# An antibody at the surface of a FeoA-like protein

We start with an antibody Fv whose heavy-chain loops lie across the strands and neighbouring loops of our target, a ferrous iron transporter FeoA-like domain-containing protein from Pleurocapsales. Every structure and binding outcome here is a computed best guess, and nothing has been measured.

Our target: MLVQTNIKELSMGSVATVVGFDKVYGGYIGKLLAKGLTPGTTFTVLNLTLPGSEIAIMLPEKIVKLSKPEVDALCIEEIKEEEV

Our starting design: VH: QVQLVQSGAEVKKPGASVKVSCKASGYTSPINLISWVRQAPGQGIEWMGWIKLSQVQKNYAQKVQGRVTMTTDRSTSTAYMDLRSLRSDDTAVYYCARMVVEVDYYFNYSFALDVWGQGTTVTVSS VL: DVVMTQSPLSLPVTLGQPASISCRSSQSLVDDDGNNKLNWFQQRPGQSPRRLIYKGSNRASGVPDRFSGSGSGTDFTLKISRVEAEDVGFYYCMQGGQLRLTFGGGTKVEIK

Modelled complex:
Amino acid sequence: MLVQTNIKELSMGSVATVVGFDKVYGGYIGKLLAKGLTPGTTFTVLNLTLPGSEIAIMLPEKIVKLSKPEVDALCIEEIKEEEV
Amino acid sequence: QVQLVQSGAEVKKPGASVKVSCKASGYTSPINLISWVRQAPGQGIEWMGWIKLSQVQKNYAQKVQGRVTMTTDRSTSTAYMDLRSLRSDDTAVYYCARMVVEVDYYFNYSFALDVWGQGTTVTVSS
Amino acid sequence: DVVMTQSPLSLPVTLGQPASISCRSSQSLVDDDGNNKLNWFQQRPGQSPRRLIYKGSNRASGVPDRFSGSGSGTDFTLKISRVEAEDVGFYYCMQGGQLRLTFGGGTKVEIK
Repeated sequence: MLVQTNIKELSMGSVATVVGFDKVYGGYIGKLLAKGLTPGTTFTVLNLTLPGSEIAIMLPEKIVKLSKPEVDALCIEEIKEEEV
Repeated sequence: QVQLVQSGAEVKKPGASVKVSCKASGYTSPINLISWVRQAPGQGIEWMGWIKLSQVQKNYAQKVQGRVTMTTDRSTSTAYMDLRSLRSDDTAVYYCARMVVEVDYYFNYSFALDVWGQGTTVTVSS
Repeated sequence: DVVMTQSPLSLPVTLGQPASISCRSSQSLVDDDGNNKLNWFQQRPGQSPRRLIYKGSNRASGVPDRFSGSGSGTDFTLKISRVEAEDVGFYYCMQGGQLRLTFGGGTKVEIK
């Protein structure tokens, strides 16, 4: 795993995939799954500076906002832009 | 100023494939998306899908899922829509459009198509 | 997917008179600050569509003030206060509340 937990280390417009969850924040895993953040799901970072330390990300079908503990519970891997 | 320039008209037989290109200029945002839509003669507009111009993130309309592939070429800022197993009811004008993410003061997000290509006529006839 | 229903399909109007086009969505498009995630497009004969109205009621840049959008939630109206010859063409609503975009069936405006 190249990136352990934190979307905040990415740039706006970066794409990442969900690789798992941090069990320290296990109470937030259900919320993340309900928002569509299952392992293998890709997303684009839209905004890292929302009020309340929230972030906005774009999934294939919707935009979701993540609270600070949801961000901390989420394990991700950045996807390098594909050469075409 | 953003412009979208599409490839020229195509005439195809049933069972063939078509690949329509859409060259973007003036794109400066890492979040910009390209939507593809089509419009059959005398008919309304049908959304086909979107692709992020610089990444592989994409989403296809259910009606064309399995027959469409959308790709990009970052070096030329060009999006492609490849439609396979063509049928006569695929005859349409195909448009690409810039899909933008709009936000308000309460950080509610919405989507819009603000810049459109000139269209590519695809005719499927035996 | 959100279903968009537009009426009428054909709208013959007298030059200089008002025109009104209706659009209904299968799901609410209004957000927390009262903005509606609805767009209106004009497609003149032989041309690509262009955006007229965004967020339900805001005119896009360069759109004449005879065009106005109203409505909220699931019911929306595009009005042309006085139809001019250049307003002939097709008009479409589109929901922008989901990444899977959907359009109304279109309304043909023509001068009778």

Numbering is sequential along each chain. Antibody residues are labelled heavy or light, and all others belong to the target.

In CDR-H1, heavy Pro30, heavy Ile31 and heavy Leu33 rest on Met12, Leu46 and Met58. CDR-H2 supplies hydrogen bonds, while the aromatic rings of CDR-H3 cover a patch around Ile63. From the framework, heavy Arg74 forms a salt bridge with Glu81, and light Leu99 meets the turn around Pro60. We make each candidate from the best design so far, the incumbent, and compare it with that design.

## CDR-H2 and the rings of CDR-H3

Our first candidate has asparagine in place of heavy Ser54 and isoleucine in place of heavy Tyr109. It is predicted to engage the target less strongly than the incumbent. The tyrosine spans Leu46, Ala56, Ile63 and Lys65, whereas the smaller isoleucine reaches only Ala56 and Ile63. The asparagine grazes Glu81, where serine sits snugly, and heavy Trp50 loses Pro60. Reduced coverage is a plausible cause, though either edit could contribute.

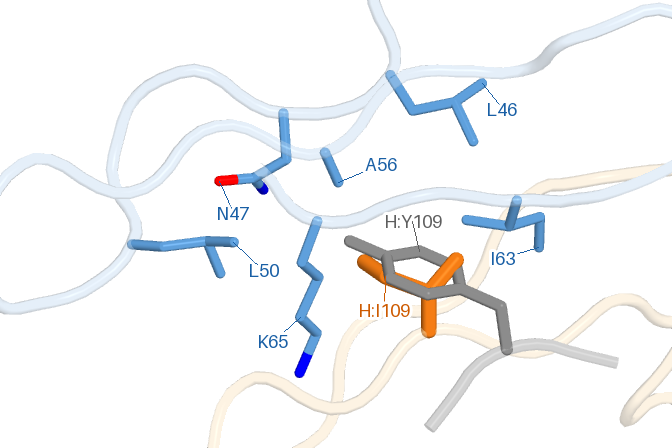
Isoleucine in place of heavy Tyr109 near Leu46, Ala56 and Ile63, with the old side chain gray, the new one orange and target residues blue. Here and below, any dashes link polar atoms that lie close in one sampled model; only those that persist from model to model count as bonds in the text.

Next, arginine in place of heavy Gln55, in CDR-H2, has a roughly neutral influence on predicted binding. The glutamine has no steady partner, and the arginine lies against Val15 and Glu81. You might expect a salt bridge with that glutamate, but none appears. We keep the glutamine.

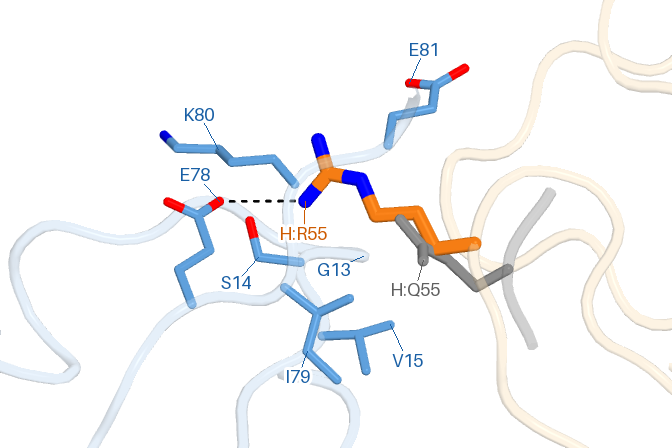
Arginine in place of heavy Gln55, near Val15 and Glu81.

Now take phenylalanine in place of heavy Lys52, with glycine in place of heavy Phe107. In this variant, the modelled interaction is weakened. The new ring keeps Thr44 and finds Met58, but gives up Val15 and the lysine's hydrogen bond to the Gly13 backbone. In CDR-H3, glycine loses the packing against Leu50 and Pro51 and a backbone hydrogen bond to Lys65. Heavy Tyr109 also slips off Leu46 and Ala56, so the loop may be loosening.

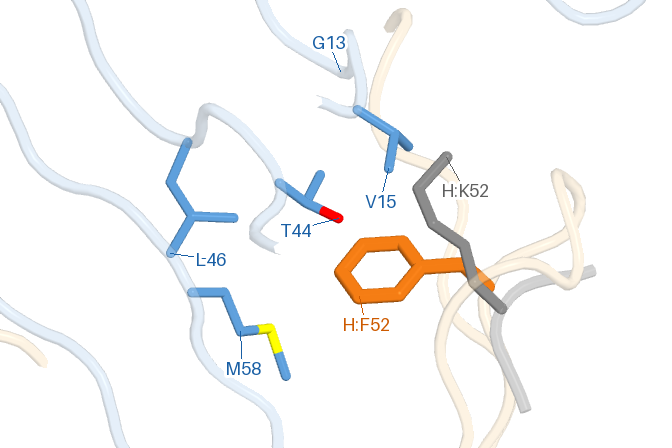
Phenylalanine in place of heavy Lys52, near Gly13, Thr44 and Met58.

## CDR-H1 beside Leu46

With aspartate in place of heavy Ile31 and histidine in place of heavy Ser54, the antibody is expected to bind less tightly. Isoleucine makes a hydrophobic contact with Leu46, while the charged aspartate merely brushes Gly13. The histidine hardly meets Glu81, and heavy Lys52 loses its bond to Gly13.

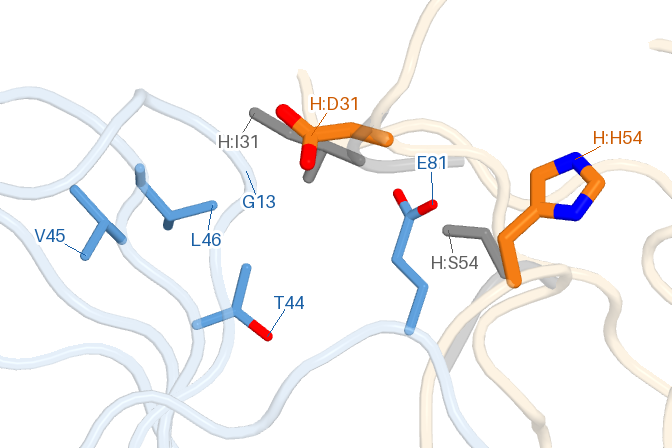
Aspartate in place of heavy Ile31 and histidine in place of heavy Ser54, with Gly13, Leu46 and Glu81.

What about serine in place of heavy Ile31, with aspartate in place of heavy Lys58? Under these edits, predicted binding is worse. Serine finds no lasting contact, heavy position 58 only skims Pro60 with either charge, and heavy Arg74 loses its salt bridge. Both polar replacements for heavy Ile31 abandon Leu46, which suggests that a hydrophobic side chain suits this spot, although neither is tested alone.

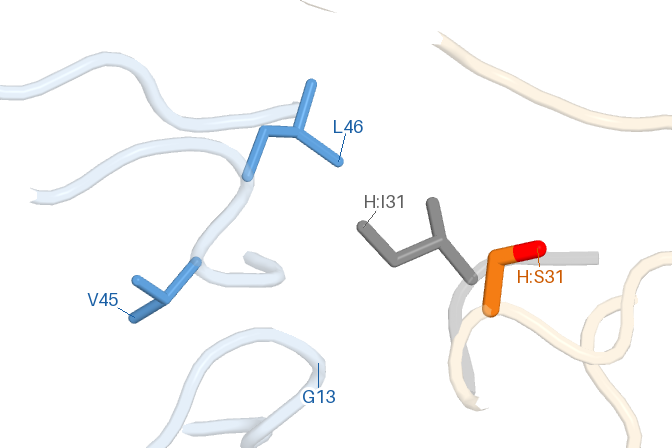
Serine in place of heavy Ile31, near Gly13, Val45 and Leu46.

## CDR-H2 against Thr44 and Met58

The candidate with lysine in place of heavy Gln57 is predicted to engage the target far less strongly than the incumbent. Glutamine leans on Phe43 and hydrogen-bonds to Thr44 and the Met58 backbone. With lysine, the antibody cannot be placed reliably, so we have no new contacts to read. An amide both donates and accepts hydrogen bonds, and a charged group that only donates may fit poorly here.

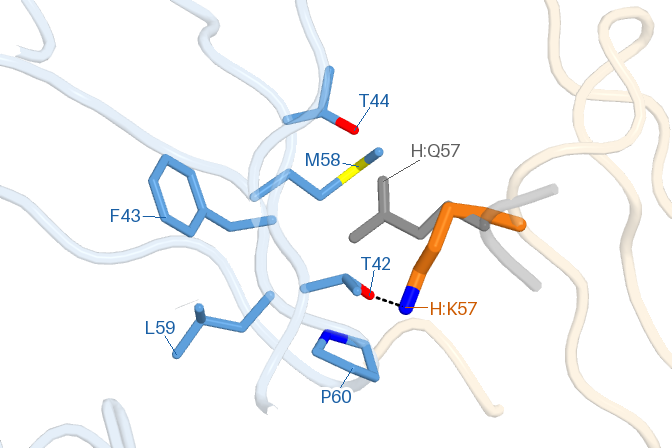
Lysine in place of heavy Gln57, near Phe43, Thr44 and Met58.

Putting lysine in place of heavy Trp50 and phenylalanine in place of heavy Gln55 strongly disfavors predicted binding. Again, no trustworthy arrangement of the complex emerges. The tryptophan covers Met58 and Pro60, while the glutamine has no steady contact to lose. We might therefore suspect the exchange of a broad ring for a charge, but we cannot clear the phenylalanine.

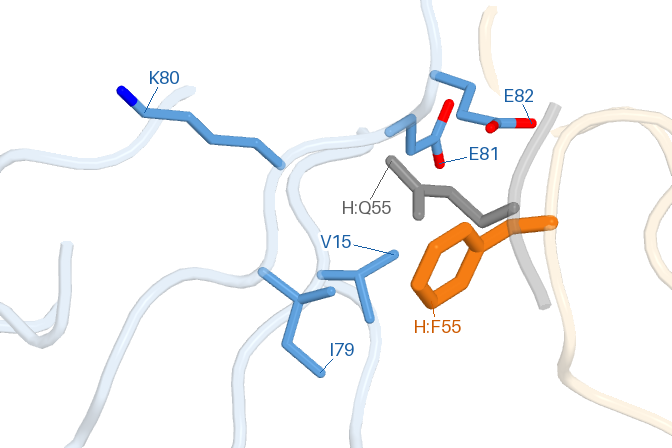
Phenylalanine in place of heavy Gln55, near Val15, Ile79 and Glu81.

## CDR-H3 around Ile63

Consider isoleucine in place of heavy Phe111. In this variant, the modelled interaction is strengthened, and it becomes the incumbent. Curiously, the phenylalanine touches Ile63 and the isoleucine has no steady contact at all. The gains lie elsewhere: heavy Val101 and heavy Val103 settle on Leu46, and the backbone of heavy Val103 hydrogen-bonds to Asn47. In exchange, heavy Tyr109 leaves Leu46, and heavy Phe107 loses Pro51 and its bond to Lys65. The smaller side chain may let the whole loop reseat.

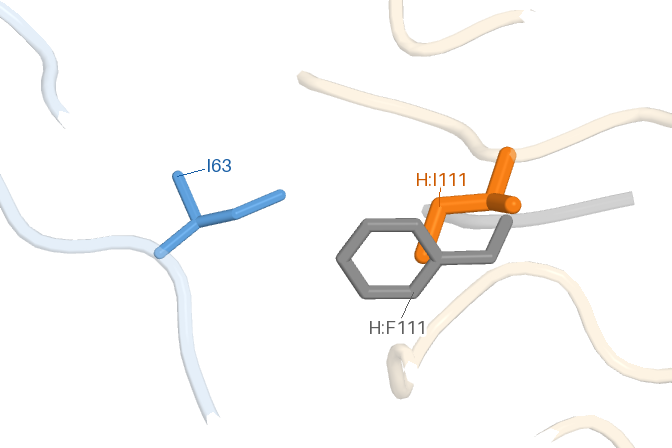
Isoleucine in place of heavy Phe111, beside Ile63.

## The tip of CDR-H2

Carrying heavy Ile111 forward, we try asparagine in place of heavy Ser54 alone. With it, the antibody is expected to bind about as tightly, so serine stays. Both side chains now only graze Glu81. This points toward the loss of heavy Tyr109 as the trouble in our first candidate, though the background has changed.

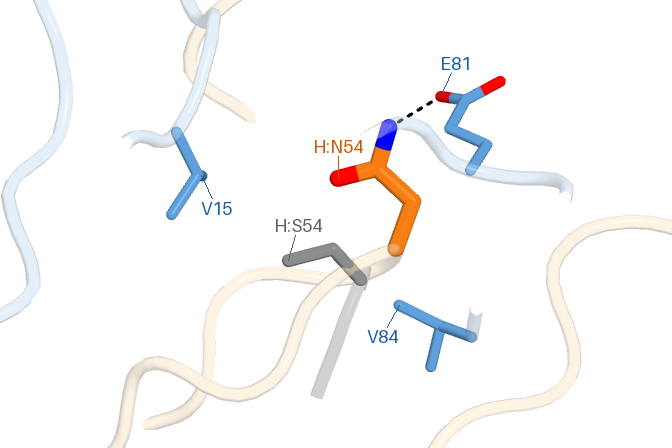
Asparagine in place of heavy Ser54, near Val15, Glu81 and Val84.

Then comes leucine in place of heavy Val56, with glycine in place of heavy Ala112. Under this pair, predicted binding is essentially unaffected, and the incumbent stands. The longer leucine reaches Val15 and Ile79, where valine has no steady hold. Heavy position 112, in CDR-H3, has no regular partner either way.

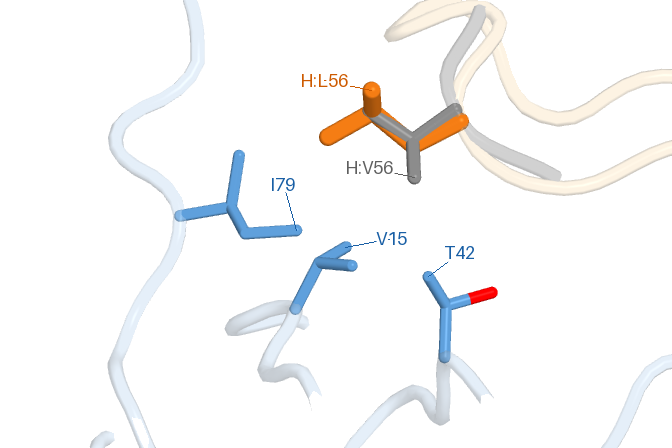
Leucine in place of heavy Val56, near Val15, Thr42 and Ile79.

The candidate with only leucine in place of heavy Val56 is predicted to engage the target about as strongly as the incumbent. Leucine meets Val15, Ile79 and Glu81, and heavy Ser54 gains a hydrogen bond to Glu81. The contacts do not explain why this brings no benefit, and we keep valine.

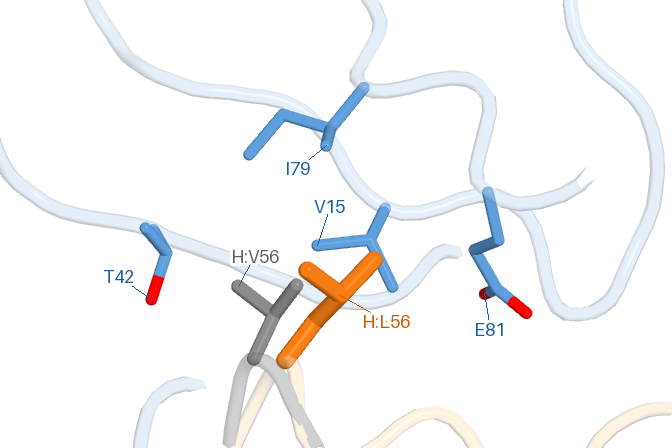
Leucine in place of heavy Val56, with Val15, Ile79 and Glu81.

## The loops along the strand from Thr44 to Asn47

Introducing tyrosine in place of heavy Val101 and leucine in place of heavy Tyr109 strongly disfavors computed binding. The new tyrosine keeps Leu46 and adds Asn47 and Ile63, and the leucine keeps Ile63 and adds Lys65. But heavy Val103 loses its hold on Leu46 and Asn47, backbone hydrogen bond included. Perhaps the bulky ring displaces a neighbour that fits better, though removing the old tyrosine may cost something too.

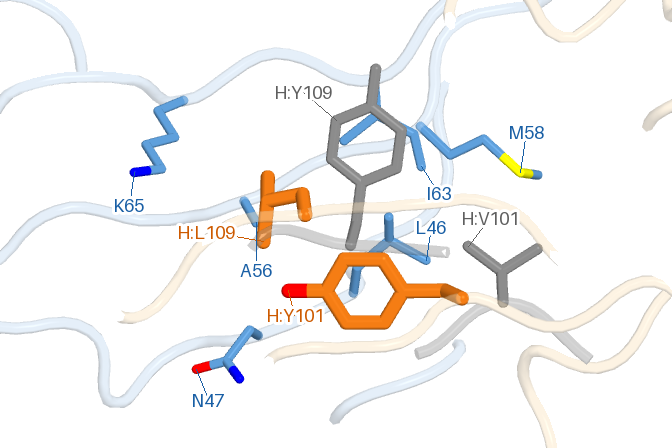
Tyrosine in place of heavy Val101 and leucine in place of heavy Tyr109, with Leu46, Asn47, Ile63 and Lys65.

Back in CDR-H2, we put serine in place of heavy Lys52. The modelled interaction is preserved, and the incumbent stays. The short serine gives up Val15, Thr44 and the bond to Gly13 at no evident cost. So the lysine looks dispensable here, and losing its contacts may not be what hurts the earlier phenylalanine and glycine pair.

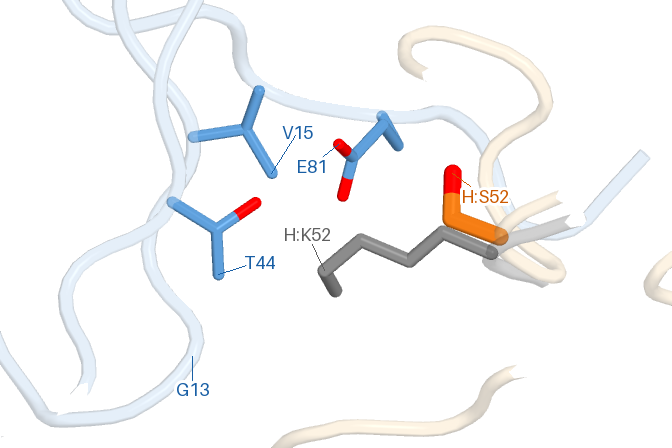
Serine in place of heavy Lys52, near Gly13, Val15 and Thr44.

## CDR-H2 between the strands and the acidic tail

With phenylalanine in place of heavy Ser54 and asparagine in place of heavy Gln57, the antibody is expected to bind more tightly, and both edits enter the incumbent. Where serine skims Glu81, phenylalanine makes a backbone-to-backbone hydrogen bond with Glu82. The shorter amide keeps the bond to Thr44 and trades Phe43 and Met58 for Val15. Heavy Gln55 now bonds to the Ile79 backbone, and heavy Arg74 reaches Val84. The pair seems to align the loop with the target's tail, but neither edit can take sole credit.

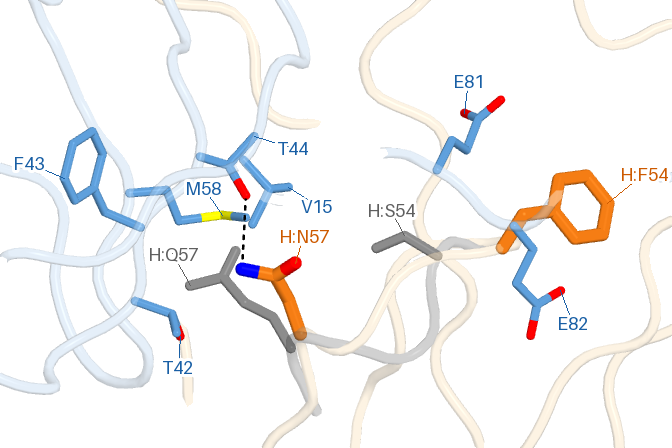
Asparagine in place of heavy Gln57 and phenylalanine in place of heavy Ser54, with Val15, Thr44 and Glu82.

Now we try isoleucine in place of heavy Leu33 and glutamine in place of heavy Asn57. Under these edits, predicted binding is worse. Isoleucine holds Met58 as leucine does. Glutamine leaves Val15 and recovers its old partners, while heavy Gln55 loses its bond to Ile79. That fits a preference for the shorter amide in this setting, although the altered branching in CDR-H1 could also matter.

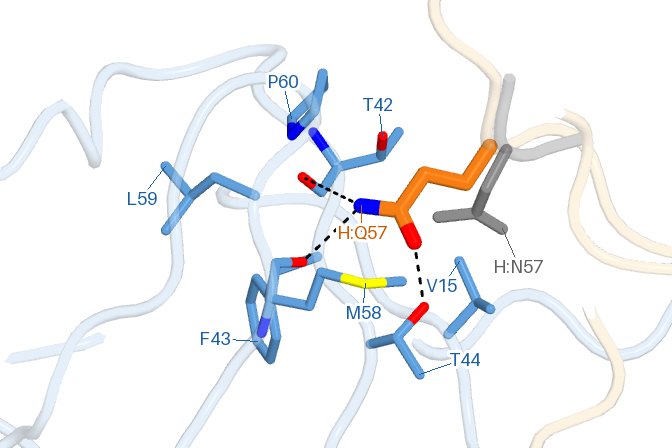
Glutamine in place of heavy Asn57, near Val15, Phe43, Thr44 and Met58.

Take asparagine in place of heavy Phe54, with proline in place of heavy Tyr109. In this variant, the computed interaction is greatly weakened. Asparagine rests on Glu81 without the backbone bond to Glu82, heavy Gln55 loses its bond to Ile79, and heavy Asn57 leaves Val15. Proline still touches Ile63, but its constrained backbone may strain CDR-H3, so both loops could be suffering.

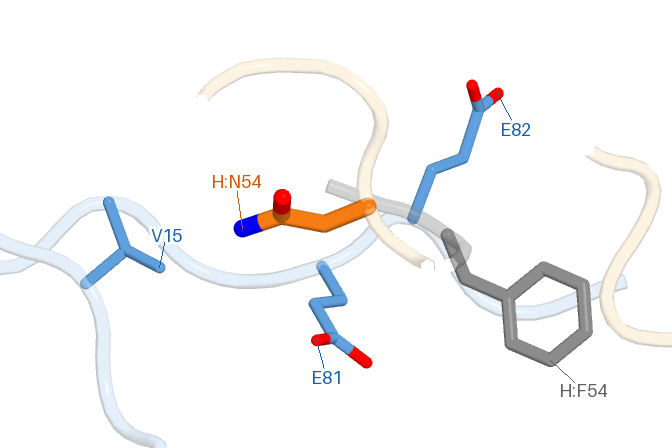
Asparagine in place of heavy Phe54, near Val15, Glu81 and Glu82.

Putting leucine in place of heavy Phe54 and aspartate in place of heavy Asn59 disfavors predicted binding. Leucine loses the bond to Glu82, and heavy Arg74 lets go of Val84. Aspartate stays against Pro60 but lacks the amide that can donate a hydrogen bond to its backbone. Heavy Trp50 picks up such a bond, apparently without making up the difference.

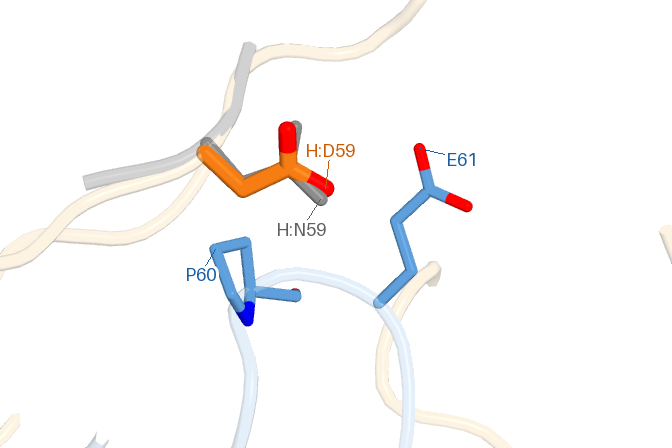
Aspartate in place of heavy Asn59, beside Pro60 and Glu61.

## The whole interface

Our best design has phenylalanine in place of heavy Ser54, asparagine in place of heavy Gln57 and isoleucine in place of heavy Phe111. It is predicted to bind far better than the start, with a confidently modelled interface.

Its sequence: VH: QVQLVQSGAEVKKPGASVKVSCKASGYTSPINLISWVRQAPGQGIEWMGWIKLFQVNKNYAQKVQGRVTMTTDRSTSTAYMDLRSLRSDDTAVYYCARMVVEVDYYFNYSIALDVWGQGTTVTVSS VL: DVVMTQSPLSLPVTLGQPASISCRSSQSLVDDDGNNKLNWFQQRPGQSPRRLIYKGSNRASGVPDRFSGSGSGTDFTLKISRVEAEDVGFYYCMQGGQLRLTFGGGTKVEIK

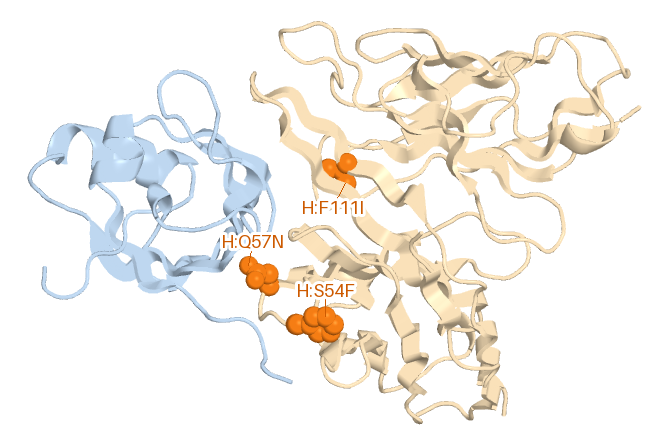
The final complex, with the target pale blue, the antibody pale orange and the side chains that differ from the start as orange spheres.

So what does this target want? The predictions favor hydrophobic cover over its strands: heavy Ile31, heavy Val101 and heavy Val103 on Leu46, heavy Leu33 and heavy Trp50 on Met58, and heavy Phe107, heavy Tyr109 and light Leu99 on Ile63. They prefer isoleucine to phenylalanine at heavy position 111, probably for the way it seats CDR-H3.

They also favor neutral amides at heavy positions 57 and 59, bonding to Thr44 and Pro60, with heavy Asn57 accompanied by heavy Phe54 along the tail. At the edges, heavy Arg74 and light Arg100 pair with Glu81 and Glu61, though neither arginine is tested.

The predictions argue most directly against lysine at heavy position 57. On the weaker evidence of paired edits, they discourage polar residues at heavy position 31, bulk at heavy position 101, aspartate at heavy position 59, and removing the rings at heavy positions 50, 54, 107 and 109. Longer side chains at heavy positions 55 and 56 add contact without predicted gain, so judge each edit by how the whole loop sits afterward.